# Substitutions in a minibinder directed at a DUF3303 domain-containing protein

The target is a DUF3303 domain-containing protein from an Ignavibacteriota bacterium.

Target sequence: MDRYLVESIHTKEEYLKLNRCIDARGYITHCDWGCTSGIHTGWVIIEADSEFEALLSVPPLVRRNARAVRLNKFTPGMIQSFHEKEINT

Starting minibinder: SNLYLPMLINLAKNKGFTDLAIVLEDFKKELKKYAKYINESIMKEQDKVIFIAEEILQLSLKEKKKIKKLVKKARKQAKKVIKKLKKLAQ

All structures and outcomes described here are computational predictions, not measurements.

## p.Ser1Pro + p.Met43Phe

The variant p.Ser1Pro + p.Met43Phe is predicted to bind far more weakly than the starting design, which remains the current lead. Binder Ser1 originally hydrogen-bonds to target Glu47 and Ser57, while binder Met43, in helix 3, lies against target Phe52, Leu55, Leu56 and Arg63. No reliable complex emerges, so the loss cannot be traced to either site.

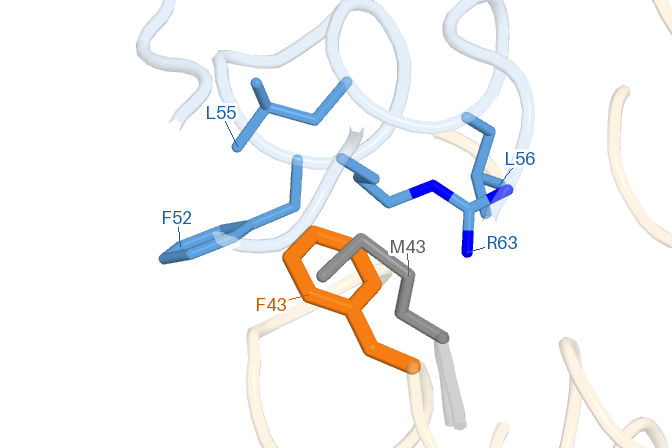
The p.Met43Phe site beside target Phe52, Leu55, Leu56 and Arg63, with the old side chain gray, the new one orange and target residues blue. These views use one predicted model apiece and draw its polar contacts as dashes; the text follows the consensus of the predictions, so the two can differ.

## p.Tyr4Gln + p.Glu54Asp

There is reason to expect that p.Tyr4Gln + p.Glu54Asp greatly weakens binding. Binder Tyr4, in helix 1, covers target Ala24, Ser57, Pro59 and Pro60, whereas binder Glu54, in helix 3, only grazes target Asp23. Glutamine may offer the prolines too little nonpolar surface, although the variant's placement is too uncertain to tell.

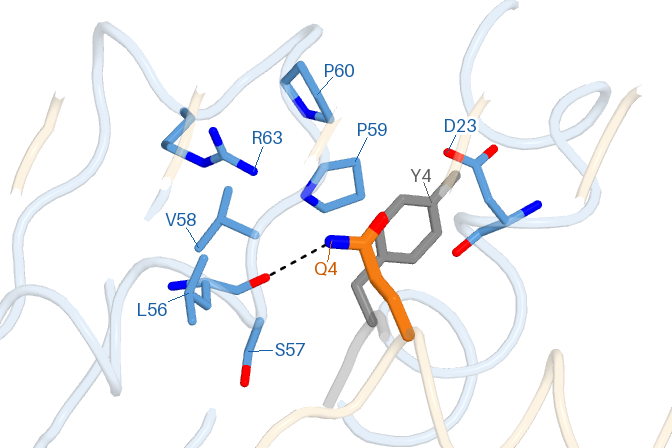
The p.Tyr4Gln site with target Asp23, Ser57, Pro59 and Pro60.

## p.Ser1Trp + p.Tyr4Trp + p.Phe51Ile

If p.Ser1Trp + p.Tyr4Trp + p.Phe51Ile is introduced, the predicted result is severe impairment. Binder Tyr4 and Phe51 both meet target Pro60, and aromatic faces often suit proline rings. Enlarging one ring and removing the other may spoil this fit, as might added bulk at the binder's terminus, but no dependable structure distinguishes these possibilities.

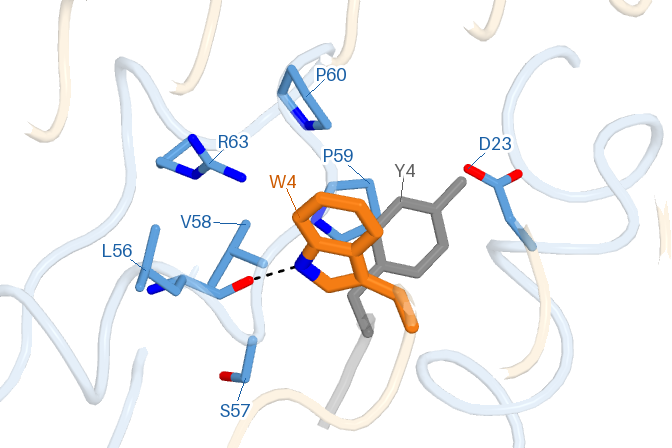
The p.Tyr4Trp site with target Ser57, Val58, Pro59 and Pro60.

## p.Leu11Val + p.Met43Phe + p.Gln46Tyr

The combination p.Leu11Val + p.Met43Phe + p.Gln46Tyr is predicted to bind more strongly and becomes the current lead. Binder Phe43 retains methionine's partners, Tyr46 takes over the contact with target Leu56, and Val11, in helix 1, withdraws somewhat from target Asp23. Binder Ile38 also reaches target Leu56, although binder Ala35 loses its hydrogen bond to target Ser50.

The new rings plausibly cover the hydrophobic patch at target Phe52 and Leu56 more fully, but no substitution is isolated. Phenylalanine is evidently tolerated at position 43, which casts suspicion on Pro1 in the first variant.

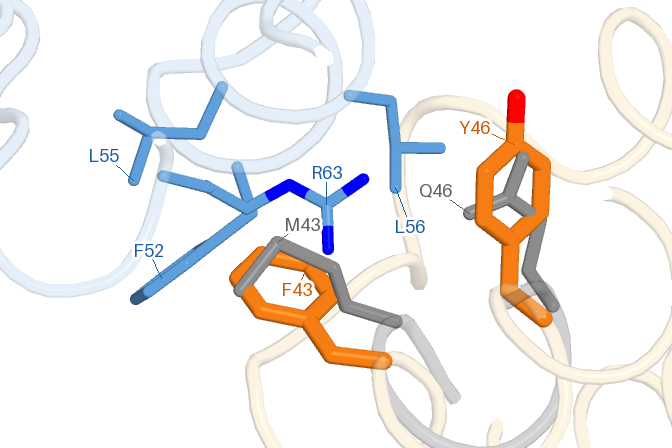
The p.Met43Phe + p.Gln46Tyr sites with target Phe52, Leu55, Leu56 and Arg63.

## p.Glu40Lys + p.Phe43Tyr + p.Leu57Val

Binding with p.Glu40Lys + p.Phe43Tyr + p.Leu57Val is expected to be stronger, and these helix 3 substitutions are carried forward. Binder Tyr43 gives up target Leu55 but stays against Phe52, Leu56 and Arg63, adding a hydrogen bond to the Phe52 backbone. Binder Lys40 and Val57 preserve contact with target Phe52 and Asp23, respectively. That aspartate gains a hydrogen bond from binder Tyr4, while the like-charged binder Glu54 draws near.

Tyrosine may help by anchoring the ring with its hydroxyl, and lysine may suit this acidic region of the target, though their contributions cannot be separated.

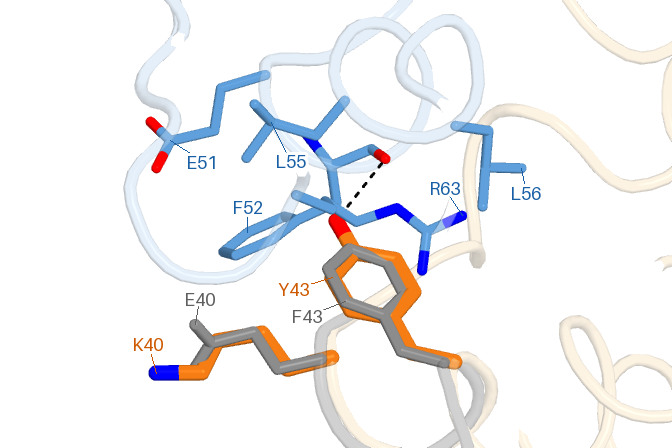
The p.Phe43Tyr + p.Glu40Lys sites with target Glu51, Phe52, Leu56 and Arg63.

## p.Leu8Gly + p.Ile38Asn + p.Val57Ile

With p.Leu8Gly + p.Ile38Asn + p.Val57Ile, the prediction is a large impairment, and the binder cannot be placed reliably. In the current lead, binder Leu8 and Val57 touch target Asp23, and the loop residue Ile38 rests on target Phe52, Glu53 and Leu56. Glycine could destabilize helix 1, and polar asparagine is probably a poor cover for the hydrophobic patch.

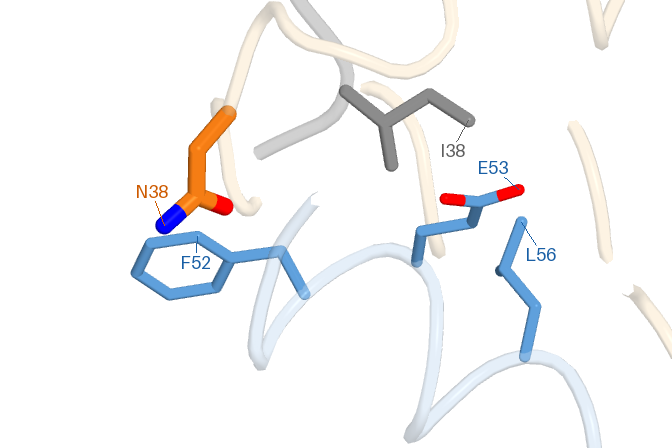
The p.Ile38Asn site with target Phe52, Glu53 and Leu56, the variant superimposed on the earlier design's pose.

## p.Leu3Glu + p.Met7Phe

The pair p.Leu3Glu + p.Met7Phe is predicted to bind more weakly than the current lead. Binder Leu3 contacts target Tyr27, His30, Val44 and Ser57, whereas Glu3 meets only target Ile46 and Ser57 and loses the backbone hydrogen bond to the latter. Binder Phe7 exchanges target His30 for Ile22 and Ala24, and binder Ser1 releases target Glu47. The start of helix 1 appears to shift, perhaps because a carboxylate fits poorly in leucine's largely nonpolar site.

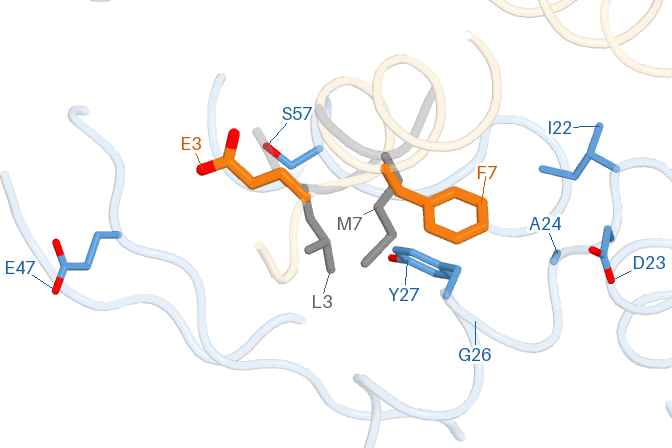
The p.Leu3Glu + p.Met7Phe sites with target Ile22, Ala24, Gly26, Tyr27 and Ser57.

## p.Ser1Gln + p.Ile38Met

There is reason to expect weaker binding from p.Ser1Gln + p.Ile38Met, so neither is retained. Binder Gln1 keeps the backbone pairing with target Glu47, adds contact with target Ile46 and moves its other hydrogen bond from target Glu53 to Ser57. Binder Met38 holds target Phe52 and Leu56 but loses Glu53. Binder Met7 also leaves target Gly26 and Tyr27 for Asp23, suggesting that helix 1 sits less well.

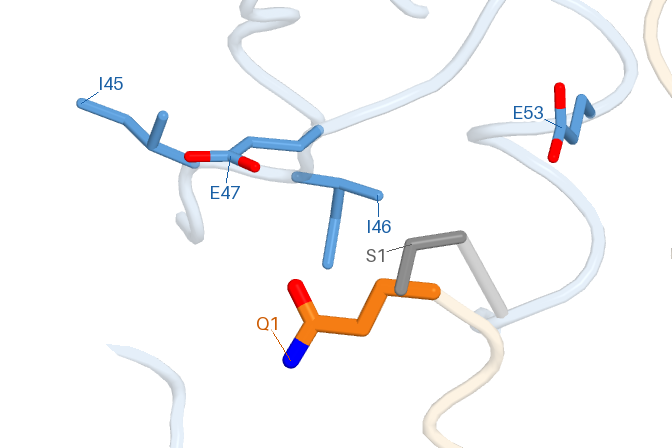
The p.Ser1Gln site with target Ile45, Ile46, Glu47 and Glu53.

## p.Ala35Glu + p.Tyr43Trp + p.Ile50Val

If p.Ala35Glu + p.Tyr43Trp + p.Ile50Val is introduced, predicted binding falls sharply and no credible arrangement is found. Binder Ala35, in helix 2, sits near target Asp49 and Glu53, which could repel a glutamate. Tryptophan lacks the hydroxyl with which binder Tyr43 presumably bonds to the target Phe52 backbone, and valine shortens the reach of binder Ile50 toward target Pro60. Any of these could contribute.

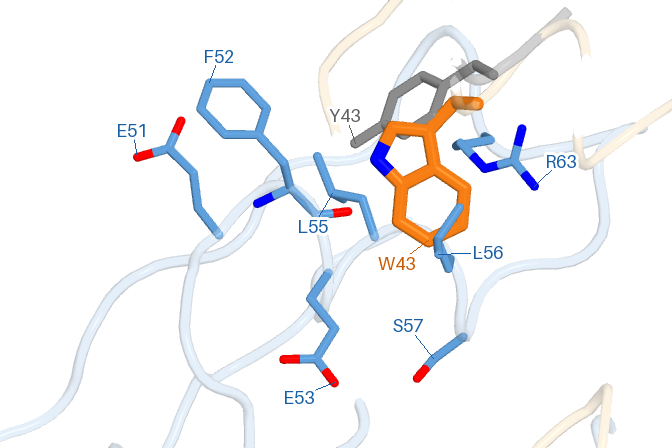
The p.Tyr43Trp site with target Phe52, Leu55, Leu56 and Arg63, the variant overlaid on the earlier design's pose.

## p.Val11Met + p.Tyr46Gln

The variant p.Val11Met + p.Tyr46Gln is predicted to bind much more weakly, with no trustworthy bound structure. It lengthens the binder side chain beside target Asp23 and removes the ring lying on target Leu56. The result is consistent with a useful role for Tyr46, although the starting design accommodates glutamine there and methionine may share responsibility.

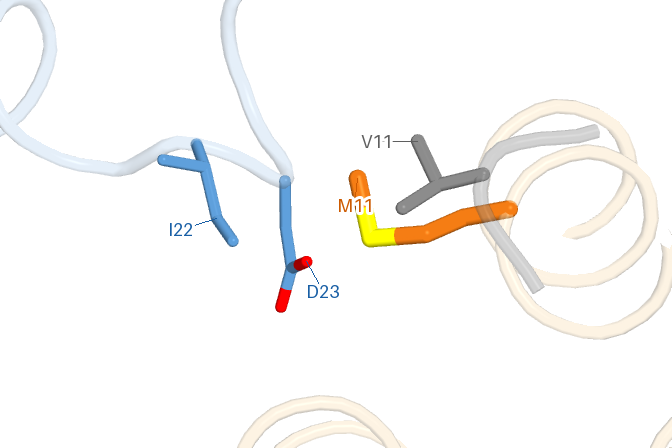
The p.Val11Met site with target Ile22 and Asp23.

## p.Ser1Lys + p.Tyr4Leu + p.Met7Val

The set p.Ser1Lys + p.Tyr4Leu + p.Met7Val is expected to weaken binding. Binder Lys1 loses serine's hydrogen bonds, and Val7 only brushes the target near Gly26. Binder Leu4 touches target Ser57 and Pro59 but gives up Ala24, Pro60 and the hydrogen bonds to Asp23 and Ser57. Binder Ile50 and Val57 also disengage. The shorter residues at positions 4 and 7 probably leave the interface underfilled.

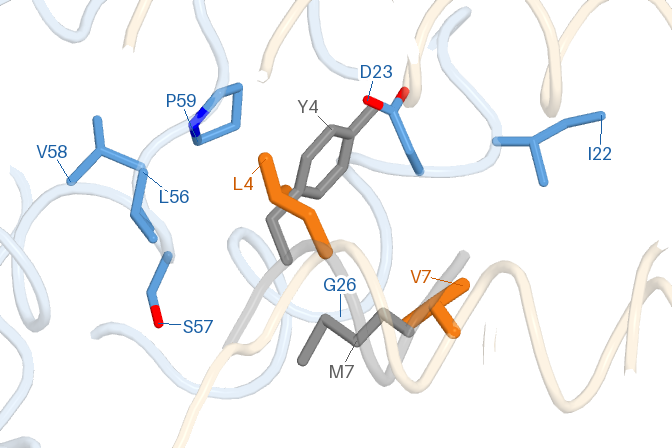
The p.Tyr4Leu + p.Met7Val sites with target Asp23, Gly26, Ser57 and Pro59.

## p.Tyr43Glu + p.Tyr46Leu

For p.Tyr43Glu + p.Tyr46Leu, the computed verdict is a major impairment, and the binding geometry is unresolved. The substitutions remove both binder rings from target Leu56. Although glutamate could in principle pair with target Arg63, it would put a charge against target Phe52 and Leu56, a likely cost that the smaller Leu46 may compound.

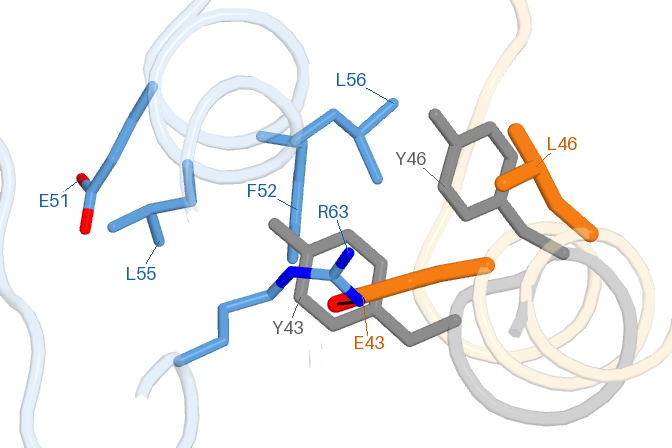
The p.Tyr43Glu + p.Tyr46Leu sites with target Phe52, Leu55, Leu56 and Arg63.

## p.Asp47Leu + p.Val57Tyr

The pair p.Asp47Leu + p.Val57Tyr is predicted to bind far less well than the current lead. Binder Asp47, in helix 3, touches target Pro60 and forms a salt bridge with target Arg63, which leucine cannot reproduce. Tyrosine also adds bulk where binder Val57 meets target Asp23. Without a reliable complex, both explanations remain tentative.

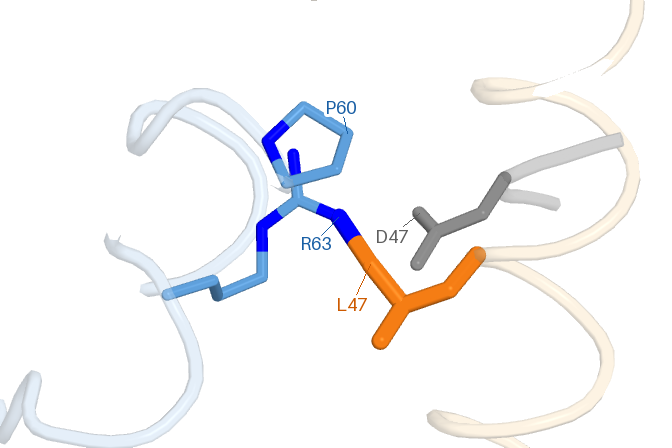
The p.Asp47Leu site with target Pro60 and Arg63.

## p.Asp47His + p.Glu54Asp

There is reason to expect that p.Asp47His + p.Glu54Asp greatly reduces binding, as no convincing complex forms. Histidine removes the negative charge facing target Arg63, while binder Asp54 keeps a like charge near target Asp23 on a shorter side chain. A second setback at position 47 supports the value of the salt bridge, but Asp54 also appears in an earlier unfavorable variant.

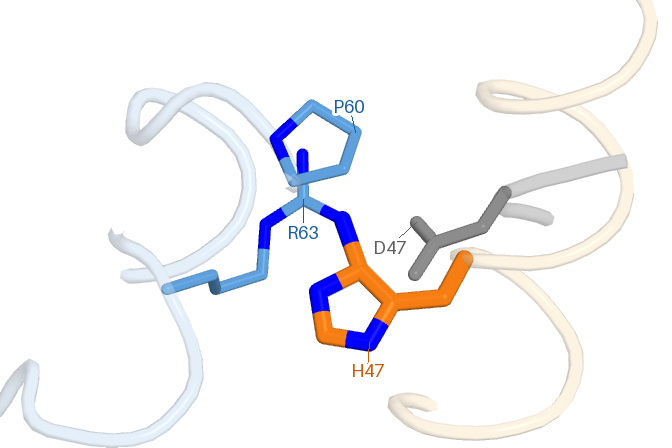
The p.Asp47His site with target Pro60 and Arg63.

## p.Ser1Ala + p.Val11Leu + p.Phe51Tyr

If p.Ser1Ala + p.Val11Leu + p.Phe51Tyr is introduced, predicted binding declines. Binder Leu11 and Tyr51 keep their contacts with target Asp23 and Pro60, respectively, though binder Val57 leaves the aspartate. Binder Ala1 loses the hydrogen bonds to target Glu47 and Glu53. A loosened terminus may contribute, but cannot explain every setback at this position, since Gln1 retains its backbone pairing.

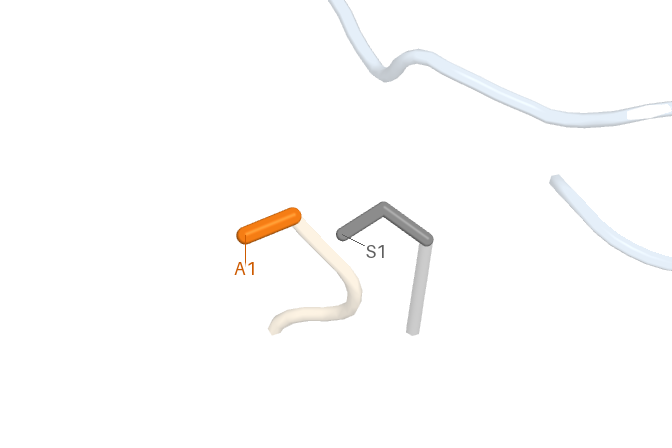
The p.Ser1Ala site, with the old binder superimposed on the new pose and no target residue near enough to draw.

## p.Tyr46Phe + p.Glu54Ile

The variant p.Tyr46Phe + p.Glu54Ile is predicted to bind much more weakly. Binder Phe46 still lies on target Leu56, and Ile54 replaces the like-charge encounter with target Asp23 by simple contact. Elsewhere, binder Tyr4 loses its backbone bond to target Ser57, and binder Met7 leaves target Gly26 and Tyr27. The local contacts do not explain so large a decline, but relieving an apparent repulsion evidently guarantees no gain.

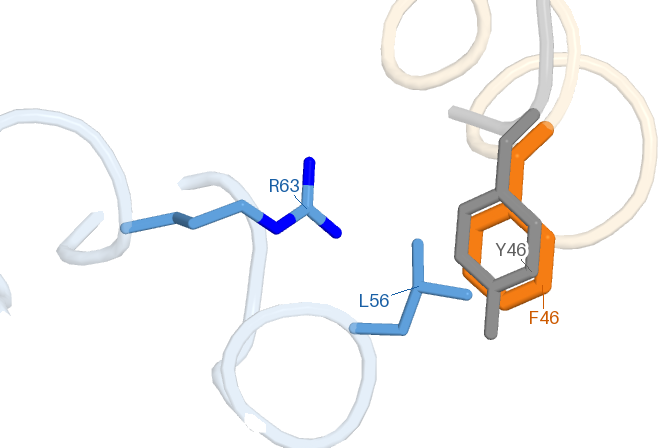
The p.Tyr46Phe site with target Leu56 and Arg63.

## p.Leu8Ile + p.Lys40Tyr + p.Tyr46Pro

The set p.Leu8Ile + p.Lys40Tyr + p.Tyr46Pro is expected to weaken binding substantially, leaving the binder's position undetermined. The original residues contact target Asp23, Phe52 and Leu56, respectively. Proline is the most plausible cause, because it removes a ring and can interrupt the backbone hydrogen bonding of helix 3, although the other substitutions cannot be excluded.

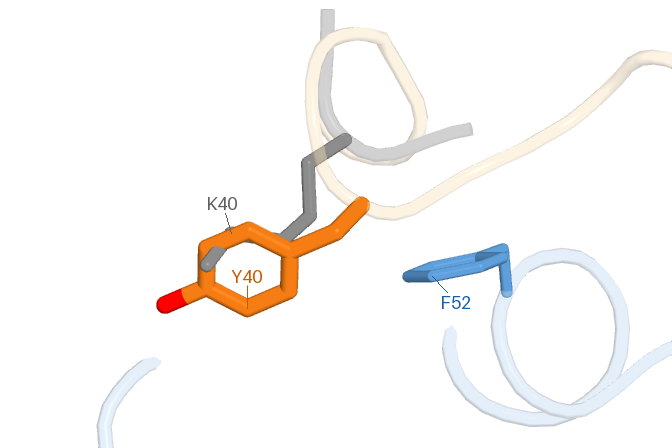
The p.Lys40Tyr site with target Phe52, the variant placed on the earlier design's pose.

## p.Tyr4Arg + p.Pro6Ser

If p.Tyr4Arg + p.Pro6Ser is introduced, the predicted result is a large improvement, and this variant becomes the current lead. Binder Arg4 forms a salt bridge with target Asp23, hydrogen-bonds to the backbones of target Leu56 and Val58, and lies along Ser57 and Pro59. Binder Met7 and Val11 gain target Ile22, and binder Ile50 gains target Asp23, although Met7 leaves target Tyr27 and His30.

Arginine seems to combine the reach, charge and hydrogen-bond donors this site can use, a combination that tyrosine, glutamine, tryptophan and leucine lack, despite the proximity of target Arg63. Binder position 6 makes no persistent target contact with either residue, but removing proline may regularize helix 1, so arginine cannot take sole credit.

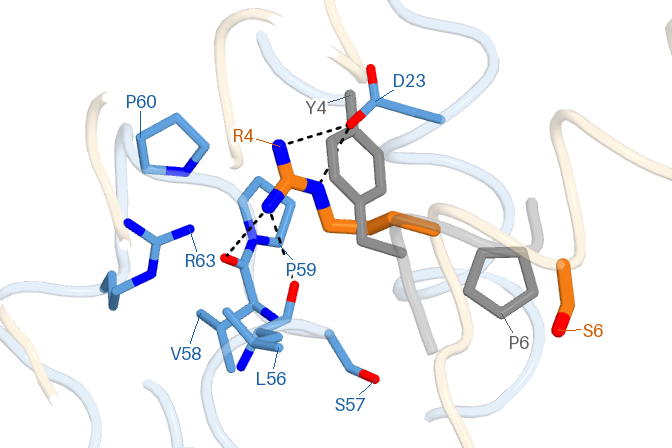
The p.Tyr4Arg + p.Pro6Ser sites with target Asp23, Leu56, Ser57, Val58, Pro59 and Arg63.

## p.Asn2His + p.Ala35Ser + p.Glu54Leu

The combination p.Asn2His + p.Ala35Ser + p.Glu54Leu is predicted to bind far more weakly, and yields no dependable complex. In the current lead, binder Asn2 only skims target Leu56 and Ser57, and binder Ala35 rests against target Asp49. Binder Glu54 now contacts target Cys21 and Ile22 and hydrogen-bonds to the backbones of Ile22 and Asp23. Leucine's side chain cannot form such bonds, which may contribute to the loss.

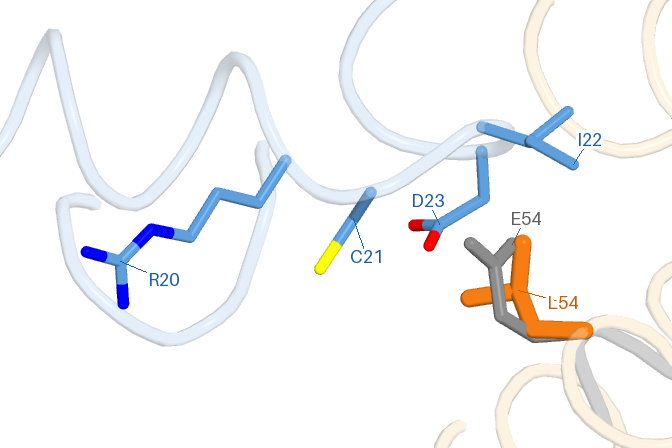
The p.Glu54Leu site with target Arg20, Cys21, Ile22 and Asp23, the variant aligned to the earlier design's pose.

## The resulting design and the target's preferences

The best design overall carries p.Tyr4Arg + p.Pro6Ser + p.Leu11Val + p.Glu40Lys + p.Met43Tyr + p.Gln46Tyr + p.Leu57Val. Its interface is modelled with confidence, and its predicted binding is far stronger than that of the starting design.

Final minibinder: SNLRLSMLINVAKNKGFTDLAIVLEDFKKELKKYAKYINKSIYKEYDKVIFIAEEIVQLSLKEKKKIKKLVKKARKQAKKVIKKLKKLAQ

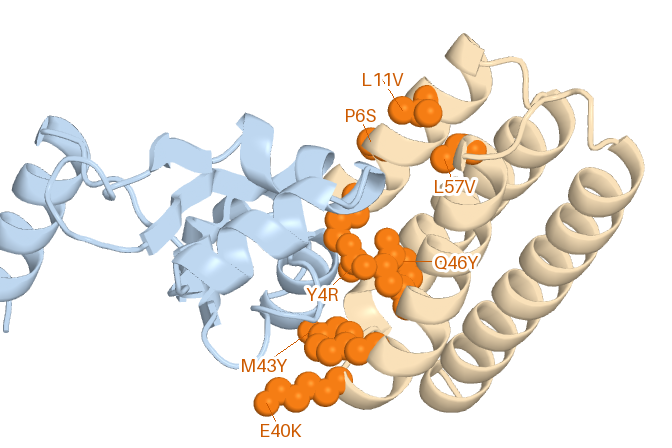
The whole final complex, with the target pale blue, the binder pale orange and side chains that differ from the start shown as orange spheres.

Because substitutions are always combined, preferences at individual positions are inferences. The predictions favor arginine at binder position 4, linking target Asp23 to the backbone around Leu56 and Val58, together with serine rather than proline at position 6. They favor covering target Phe52 and Leu56 with binder Ile38 and tyrosines at positions 43 and 46, the former also bonding to the target backbone.

Around these sites, the preferred design keeps binder Asp47 opposite target Arg63, Lys32 opposite target Asp49, and Glu54 against the target backbone at Ile22 and Asp23. Binder Ser1 pairs with target Glu47, while the nonpolar Leu3, Met7, Val11 and Phe51 cover target Tyr27, Gly26, Ile22 and Pro60, respectively.

The predictions argue against acidic residues at binder positions 3, 35 and 43, a polar residue at 38, and glycine or proline within the contacting helices. They also discourage replacing binder Ser1, Tyr46, Asp47 or Glu54, even where a contact looks dispensable or electrostatically awkward.